User: The target is a DUF4286 family protein from Cyclonatronum.

Target sequence: MHLYVVSIHIQKAAESRWVAWMTETHIPEVLDTGLFHGCRMFRSELQHREGYTTYRMHYTLKSRQAFDTYEKVFAPALRNSAPPEFTGRFTAERDLLEMVEE

Starting minibinder: NKEKLIKKSFKKFEEIIKKFKKLIKEGKHYKGEDSKDFKEEVKNLTRWFSKEYRRINREFRDNEVAKKILETFAEKIMRLIEEIEEYLEARR

The predicted pose of the binder on its target:
Amino acid sequence: MHLYVVSIHIQKAAESRWVAWMTETHIPEVLDTGLFHGCRMFRSELQHREGYTTYRMHYTLKSRQAFDTYEKVFAPALRNSAPPEFTGRFTAERDLLEMVEE
Amino acid sequence: NKEKLIKKSFKKFEEIIKKFKKLIKEGKHYKGEDSKDFKEEVKNLTRWFSKEYRRINREFRDNEVAKKILETFAEKIMRLIEEIEEYLEARR
Repeated sequence: MHLYVVSIHIQKAAESRWVAWMTETHIPEVLDTGLFHGCRMFRSELQHREGYTTYRMHYTLKSRQAFDTYEKVFAPALRNSAPPEFTGRFTAERDLLEMVEE
Repeated sequence: NKEKLIKKSFKKFEEIIKKFKKLIKEGKHYKGEDSKDFKEEVKNLTRWFSKEYRRINREFRDNEVAKKILETFAEKIMRLIEEIEEYLEARR
């Protein structure tokens, strides 16, 4: 099993509108690729940056090959799809994890 | 009519594939010029494919035949993008 993790540090002033966009638009668009089983969205309680809130999206991949398709075909457009009101208001970090122990 | 919708989308996918192939052929003969327009066209074709694919995949998520055909298109596009990336890497 592979897990695609996207970590976002969003400015508190834009957080509510960003969460709404993520849950109502962006996450559904990623899932519409058909490459993931689903997504769980978490707010970090231990990691913080002054003026920011950290969210982690856990996308469960259908296969390792699904990630290659996502990265080549879908990710370029989807990663740049945030409305202009969020420009400069968040940063993103991404990782691909392989399960080694249940 | 869902049948009419998916046939129109498959025609669009075939058109996009043809445009990728044409872009690859033109890129192989291109020398000494800025590749910015080439990269932008690749981005535009990929975005166009991604939007239409996601819409159709959502509309036909319960249709196994449609899903298999869609997967074939996505694989073809991925391979074309990989070929373009190898070409651009070699010209750096």

Expert: All structures and effects on binding here come from predicted complexes and their interface scores, not from measurement.

User: The first trial edits the binder with Y53N, R54K, I81L and E85K. What happens?

Expert: The design ranks far worse, with no reliable pose. On binder helix 2, Y53 and R54 originally lie against target F74, and R54 forms a salt bridge with target E29. On helix 3, I81 and E85 meet target K72. Reversing the charge of E85 could repel that lysine, but no edit is isolated.

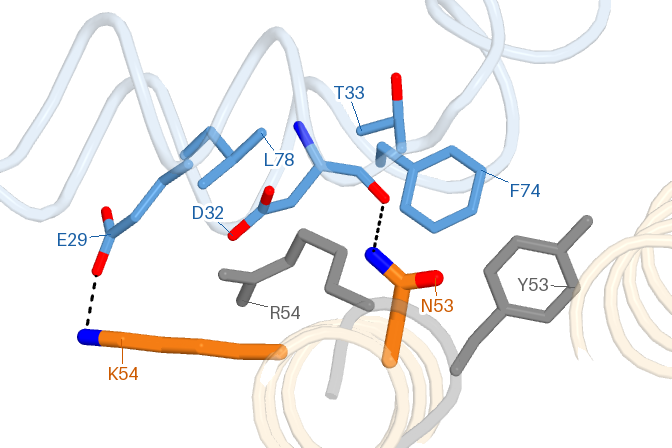
R54K and Y53N near target E29, D32, T33 and F74, with old side chains gray, new ones orange and target residues blue. Only one of the repeated predictions is pictured each time, with dashes for its possible hydrogen bonds; the description keeps to bonds found in a majority of the models.

User: What about Y53R with N57V?

Expert: Predicted affinity decreases sharply, and the binder's placement becomes uncertain. The pair removes both the ring against target F74 and the amide that hydrogen-bonds to the backbone of target D32. Either loss could matter.

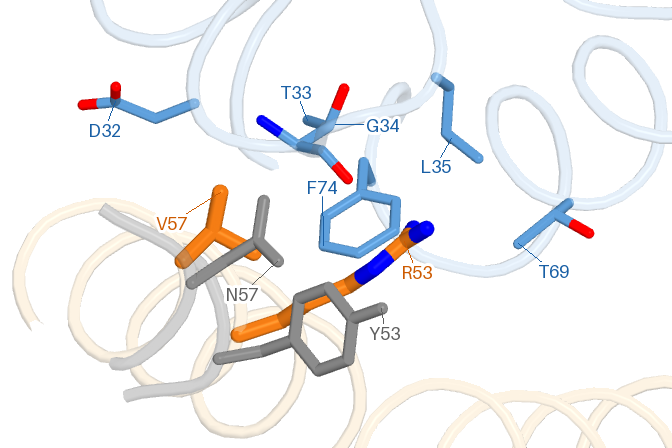
Y53R and N57V overlaid on the earlier pose, near target D32, T33 and F74.

User: And Y53R alone?

Expert: It also ranks far lower, so this edit is enough to lose a dependable pose. A flexible, charged arginine is probably a poor substitute for a ring beside the nonpolar target F74.

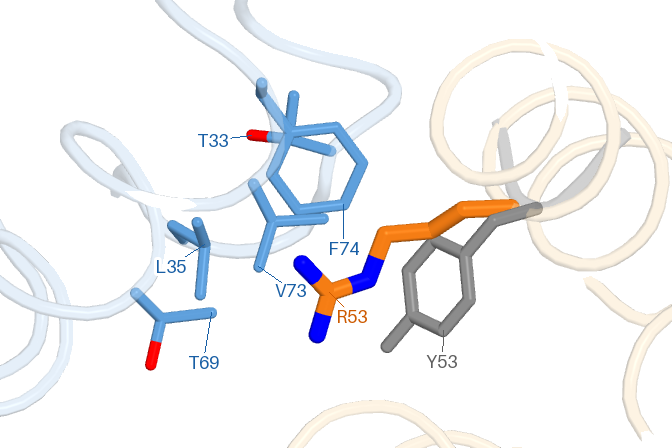
Y53R overlaid on the earlier pose, near target T33, V73 and F74.

User: How does F13V fare?

Expert: It is far inferior by the score, with no convincing complex. F13, on binder helix 1, has no consistent contact with the target, so the interface does not explain this. The large side chain may support the binder's own fold.

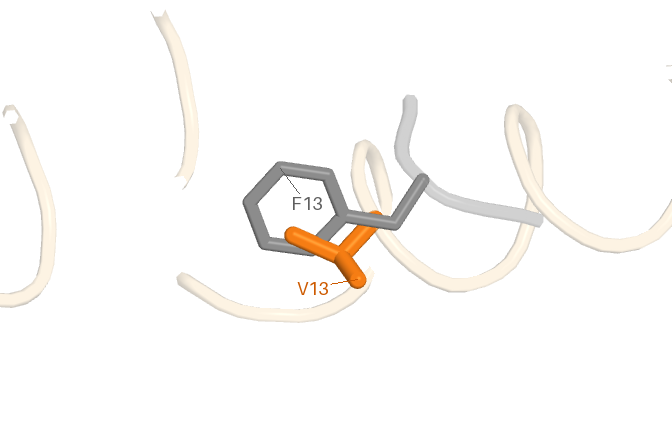
F13V, with no target residue close enough to draw.

User: What do R47K, F49W, R58Q and E82D do together?

Expert: They are computed to be highly unfavorable, leaving the docking unresolved. In the parent sequence, still the starting design, F49 rests on target V73, R58 pairs with target D32, E82 lies against target K72, and R47 only grazes target A77. Tryptophan's bulk or the lost salt bridge might be responsible.

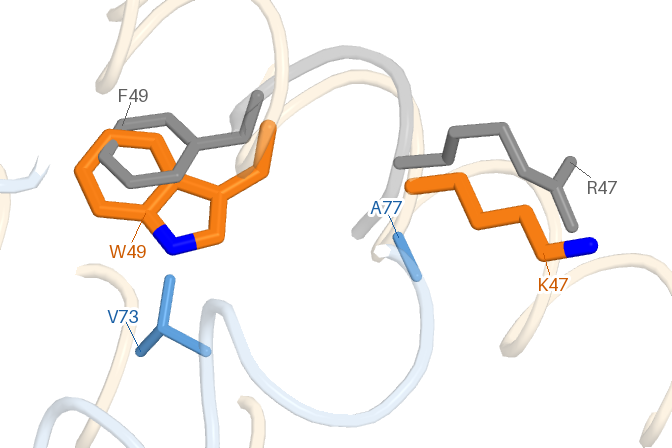
F49W and R47K overlaid on the earlier pose, with target V73 and A77.

User: Next come F49Y, R58F, M78L and I81T.

Expert: This set ranks much worse and yields no trustworthy pose. Besides changing F49 and R58, it alters helix 3, where M78 covers target D68, T69 and K72, and I81 meets target K72 and V73. Threonine offers less nonpolar surface there, though its share of the loss is unknown.

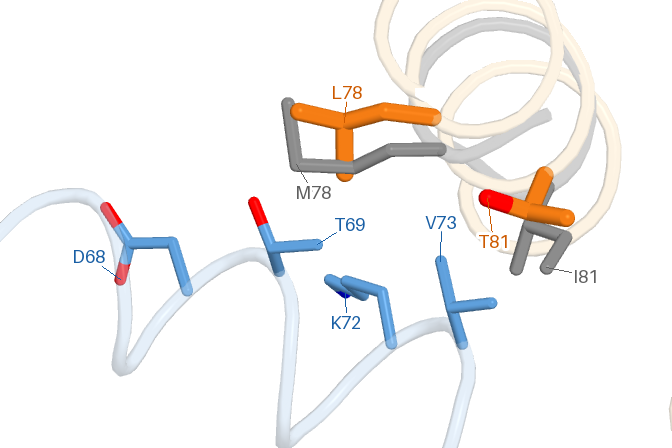
M78L and I81T overlaid on the earlier pose, with target D68, T69, K72 and V73.

User: What happens with just F49M?

Expert: Predicted affinity decreases greatly, and no clear binding mode remains. Methionine is still hydrophobic, which suggests that the shape and rigidity of the phenyl ring matter, either against target V73 or within the binder.

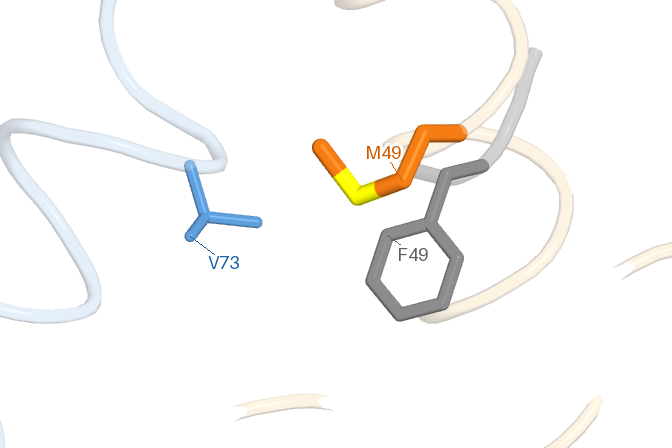
F49M beside target V73.

User: How about F49H, Y53F, R58F and E85A?

Expert: The combination ranks far lower and cannot be placed reliably. It changes the rings facing target V73 and F74, and removes the charges that pair R58 with target D32 and E85 with target K72. These effects cannot be separated.

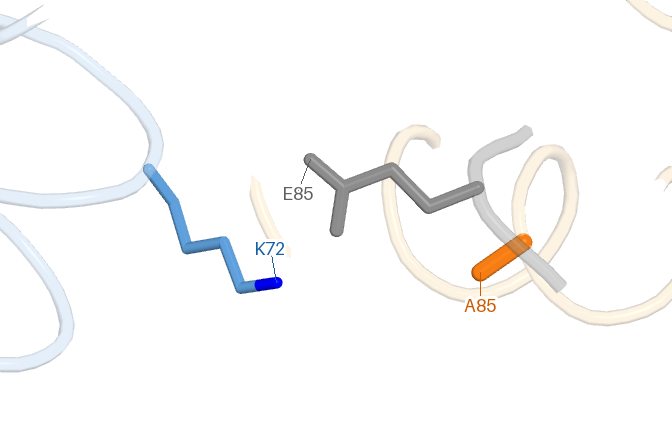
E85A overlaid on the earlier pose, with target K72.

User: What does E71L do?

Expert: It ranks better and enters the parent sequence. On helix 3, E71 has no stable target contact, while leucine brushes target L35. Elsewhere, binder Y53 gains a hydrogen bond to the backbone of target T33, binder A74 meets target F74, and M78 loses target D68. Removing a charge near a nonpolar patch may let the helices settle more snugly.

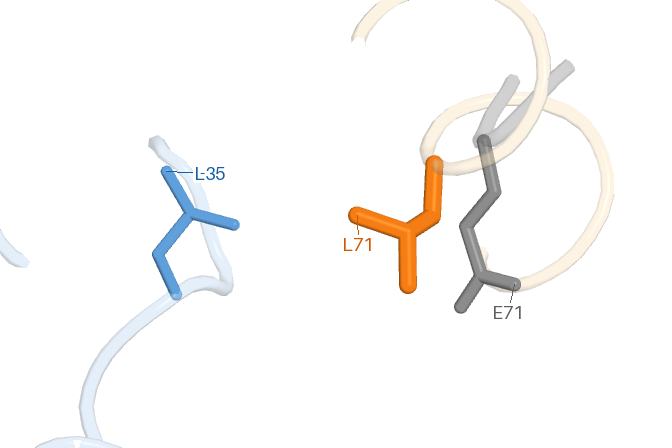
E71L beside target L35.

User: And S50A, M78F, R79S and E82M?

Expert: The ranking is essentially unchanged, so none is kept. A50 still meets target F74, and M82 still meets target K72. F78 adds target D68 to its contacts with target T69 and K72, while S79 gives up a faint touch on target Q65. Largely preserved packing fits the level result.

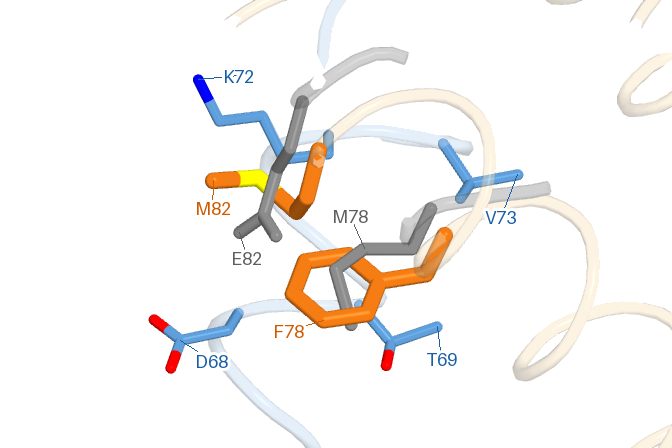
M78F and E82M with target D68, T69, K72 and V73.

User: What comes of N57Y with E75Q?

Expert: Predicted affinity increases greatly, and both edits are carried forward. Position 57 on helix 2 trades its hydrogen bond to the backbone of target D32 for a ring lying across target D32 and G34. Glycine leaves the loop backbone exposed, which plausibly suits a flat side chain. Position 75 only skims target T69 before and after, so the contacts point toward tyrosine without isolating it. Binder M78 also regains target D68, while R54 leaves target F74.

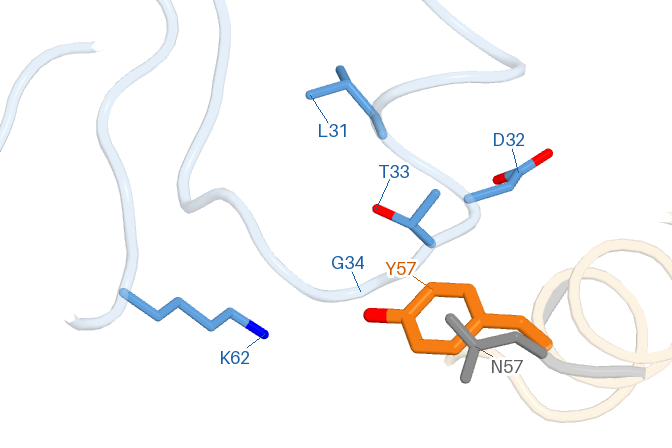
N57Y with target L31, D32, G34 and K62.

User: Then Y57R, L71F, M78L and I81E?

Expert: They rank far worse than the new parent sequence. R57 keeps target G34 but brings a positive charge near target K62, and E81 meets target K72 in place of the nonpolar target V73. These changes may outweigh firmer contact between F71 and target L35, and new contacts from R47 to target A77 and Q75 to target T69. L78 keeps methionine's partners.

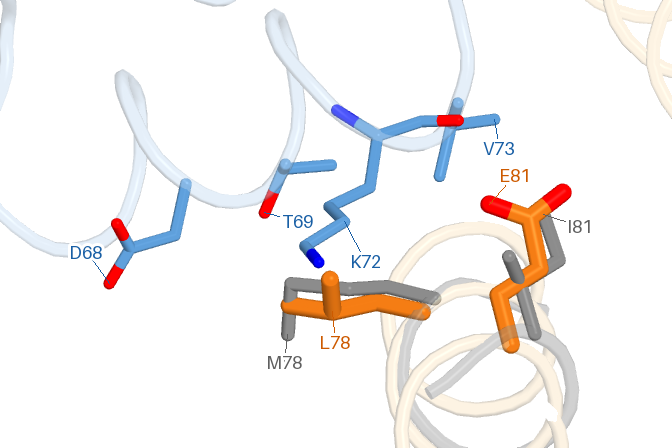
M78L and I81E with target D68, T69, K72 and V73.

User: How does E82D compare on its own?

Expert: It ranks about level and is not adopted. The shorter acid forms a salt bridge with target K72 and binder R54 regains target F74, but I81 loses target V73. Gains and losses may cancel.

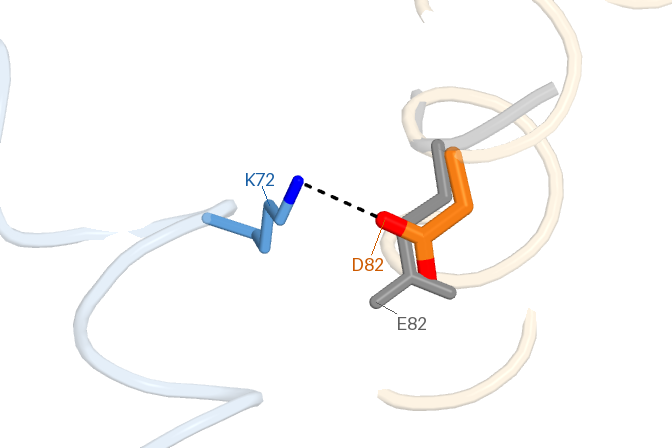
E82D beside target K72.

User: What about R58H?

Expert: Predicted affinity holds about steady, and the parent sequence stays. Histidine remains against target D32, replacing the salt bridge with a hydrogen bond, and R54 again reaches target F74. Arginine therefore seems dispensable at binder position 58.

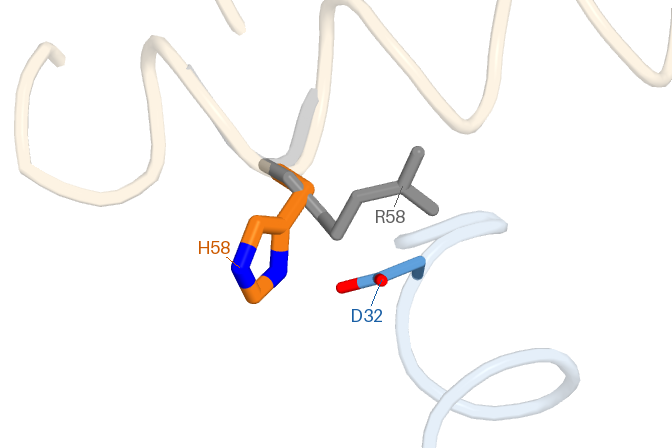
R58H beside target D32.

User: And A74V in the binder?

Expert: That edit is inferior by the score. Alanine on helix 3 fits against target F74, whereas valine only grazes target T69 and F74. Binder Y53 loses its hydrogen bond to target T33, and E82 loses target K72, although R54 gains target F74 and L78. The branched side chain probably disturbs a close fit.

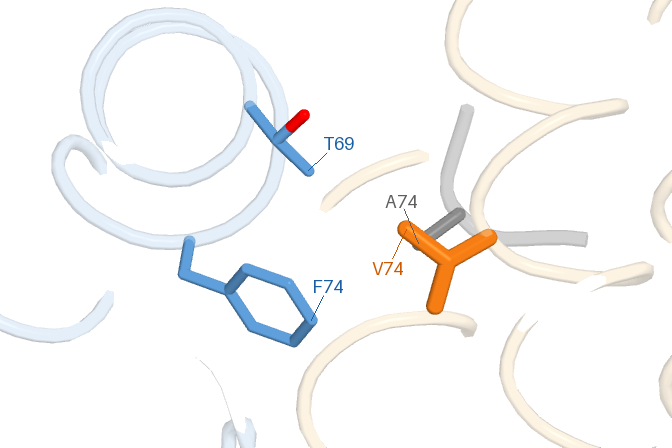
A74V with target T69 and F74.

User: What is the effect of Y53Q with E85M?

Expert: The pair is computed to be strongly unfavorable, and the binder docks differently. Q53 still touches target F74, but its hydrogen bond goes to the backbone of target V73 instead of T33. M85 has no lasting contact, so the salt bridge to target K72 is gone. Either original interaction may help set the orientation.

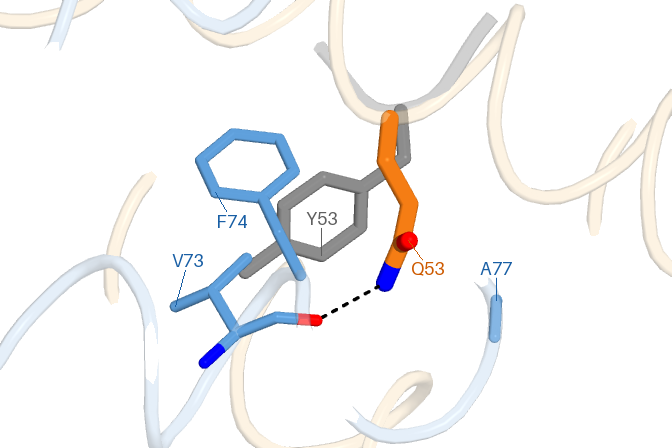
Y53Q with target V73, F74 and A77, the old binder overlaid on the new pose.

User: How do R58Q and R61L fare?

Expert: They rank lower. In the parent sequence both arginines form salt bridges with target D32, R61 doing so from a binder loop. Q58 hardly reaches that aspartate and L61 has no regular partner, so leaving the acid unpaired is a likely cost.

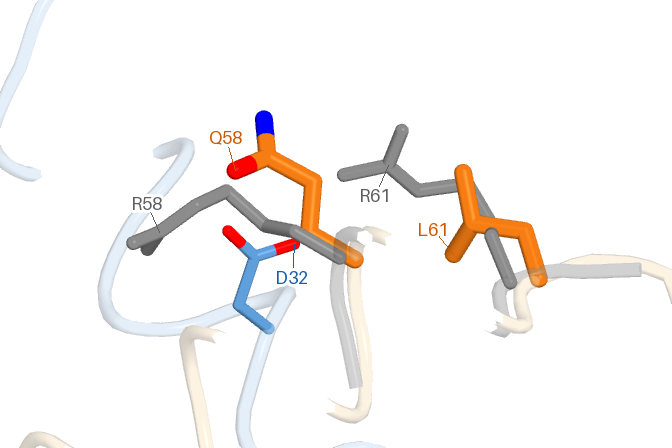
R58Q and R61L near target D32.

User: What about Y53H, R54I, R58S and M78F?

Expert: This design is superior by the score and becomes the parent sequence. H53 preserves tyrosine's packing and its hydrogen bond to the backbone of target T33. I54 gives up the salt bridge to target E29 but lies against target E29, D32, T33, F74 and L78. S58 scarcely meets target D32, which binder R61 still pairs with, and F78 keeps methionine's partners. Binder L71 now settles on target G34 and L35, while E82 loses target K72. Broader nonpolar packing may explain the gain, but no single edit can be credited.

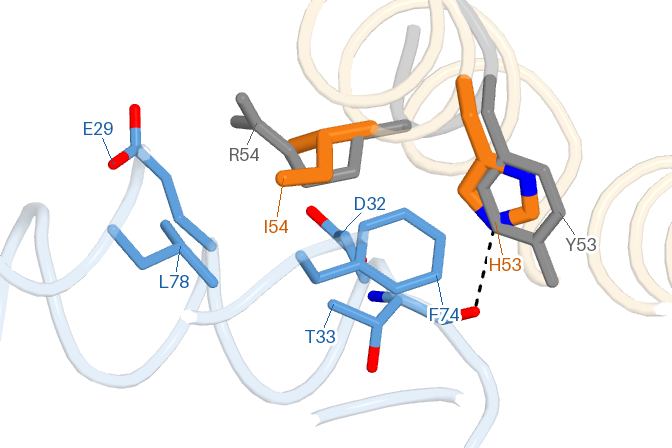
R54I and Y53H with target E29, D32, T33, F74 and L78.

User: And L71V, Q75L, I77L and I81R?

Expert: Predicted affinity decreases steeply. Along helix 3, V71 loses target L35, and L75 swaps a hydrogen bond to target T69 for packing against target Q65 and T69. L77 only skims target V73, and R81 leaves it, keeping just the positively charged target K72. Thinner cover of the nonpolar residues is a plausible cause.

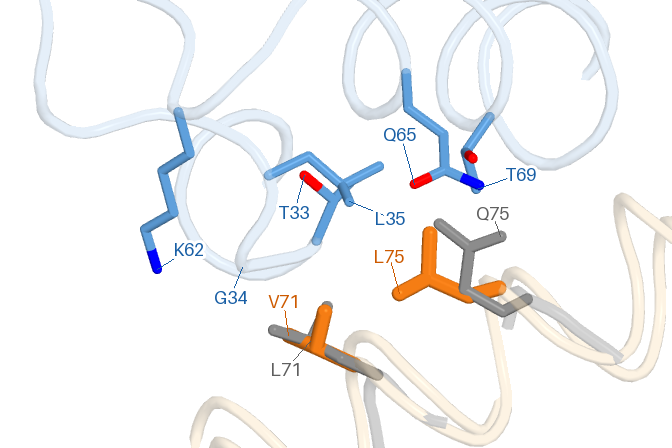
L71V and Q75L with target G34, L35, Q65 and T69.

User: Which design ranks highest overall?

Expert: The one carrying Y53H, R54I, N57Y, R58S, E71L, E75Q and M78F. It ranks far better than the start, and its interface is predicted with confidence.

Final sequence: NKEKLIKKSFKKFEEIIKKFKKLIKEGKHYKGEDSKDFKEEVKNLTRWFSKEHIRIYSEFRDNEVAKKILLTFAQKIFRLIEEIEEYLEARR

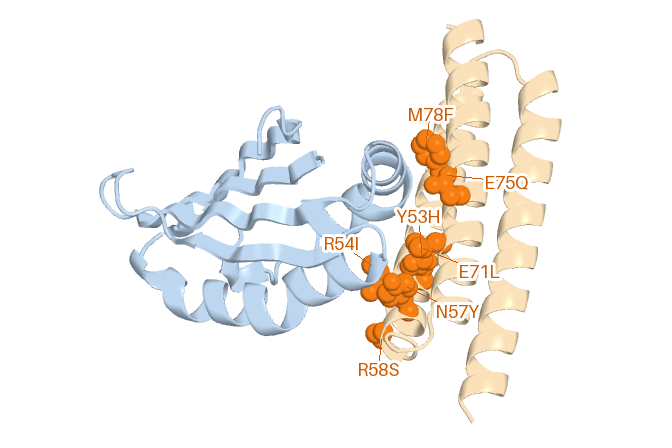
The whole final complex, target pale blue and binder pale orange, with side chains that differ from the start as orange spheres.

User: What does this target want from a binder?

Expert: The predictions favor close, mostly nonpolar packing from helices 2 and 3 around target V73 and F74. Binder T46, F49, I77 and I81 surround the valine, while S50, H53, I54 and a small A74 meet the phenylalanine. Position 53 suits a ring that can also hydrogen-bond to the backbone of target T33. The target loop at G34 and L35 appears to prefer an aromatic at binder position 57 and leucine at 71, and position 78 accepts methionine or phenylalanine.

Around this core, the favored design pairs binder R61 with target D32, E85 with target K72, and Q75 with target T69. Positions 58 and 82 are more tolerant.

Single edits argue against arginine at 53, methionine at 49, and valine at 13 or 74. Less directly, the predictions for combined edits disfavor a positive charge at 57, a charged residue at 81, and leaving target D32 or K72 without an oppositely charged partner.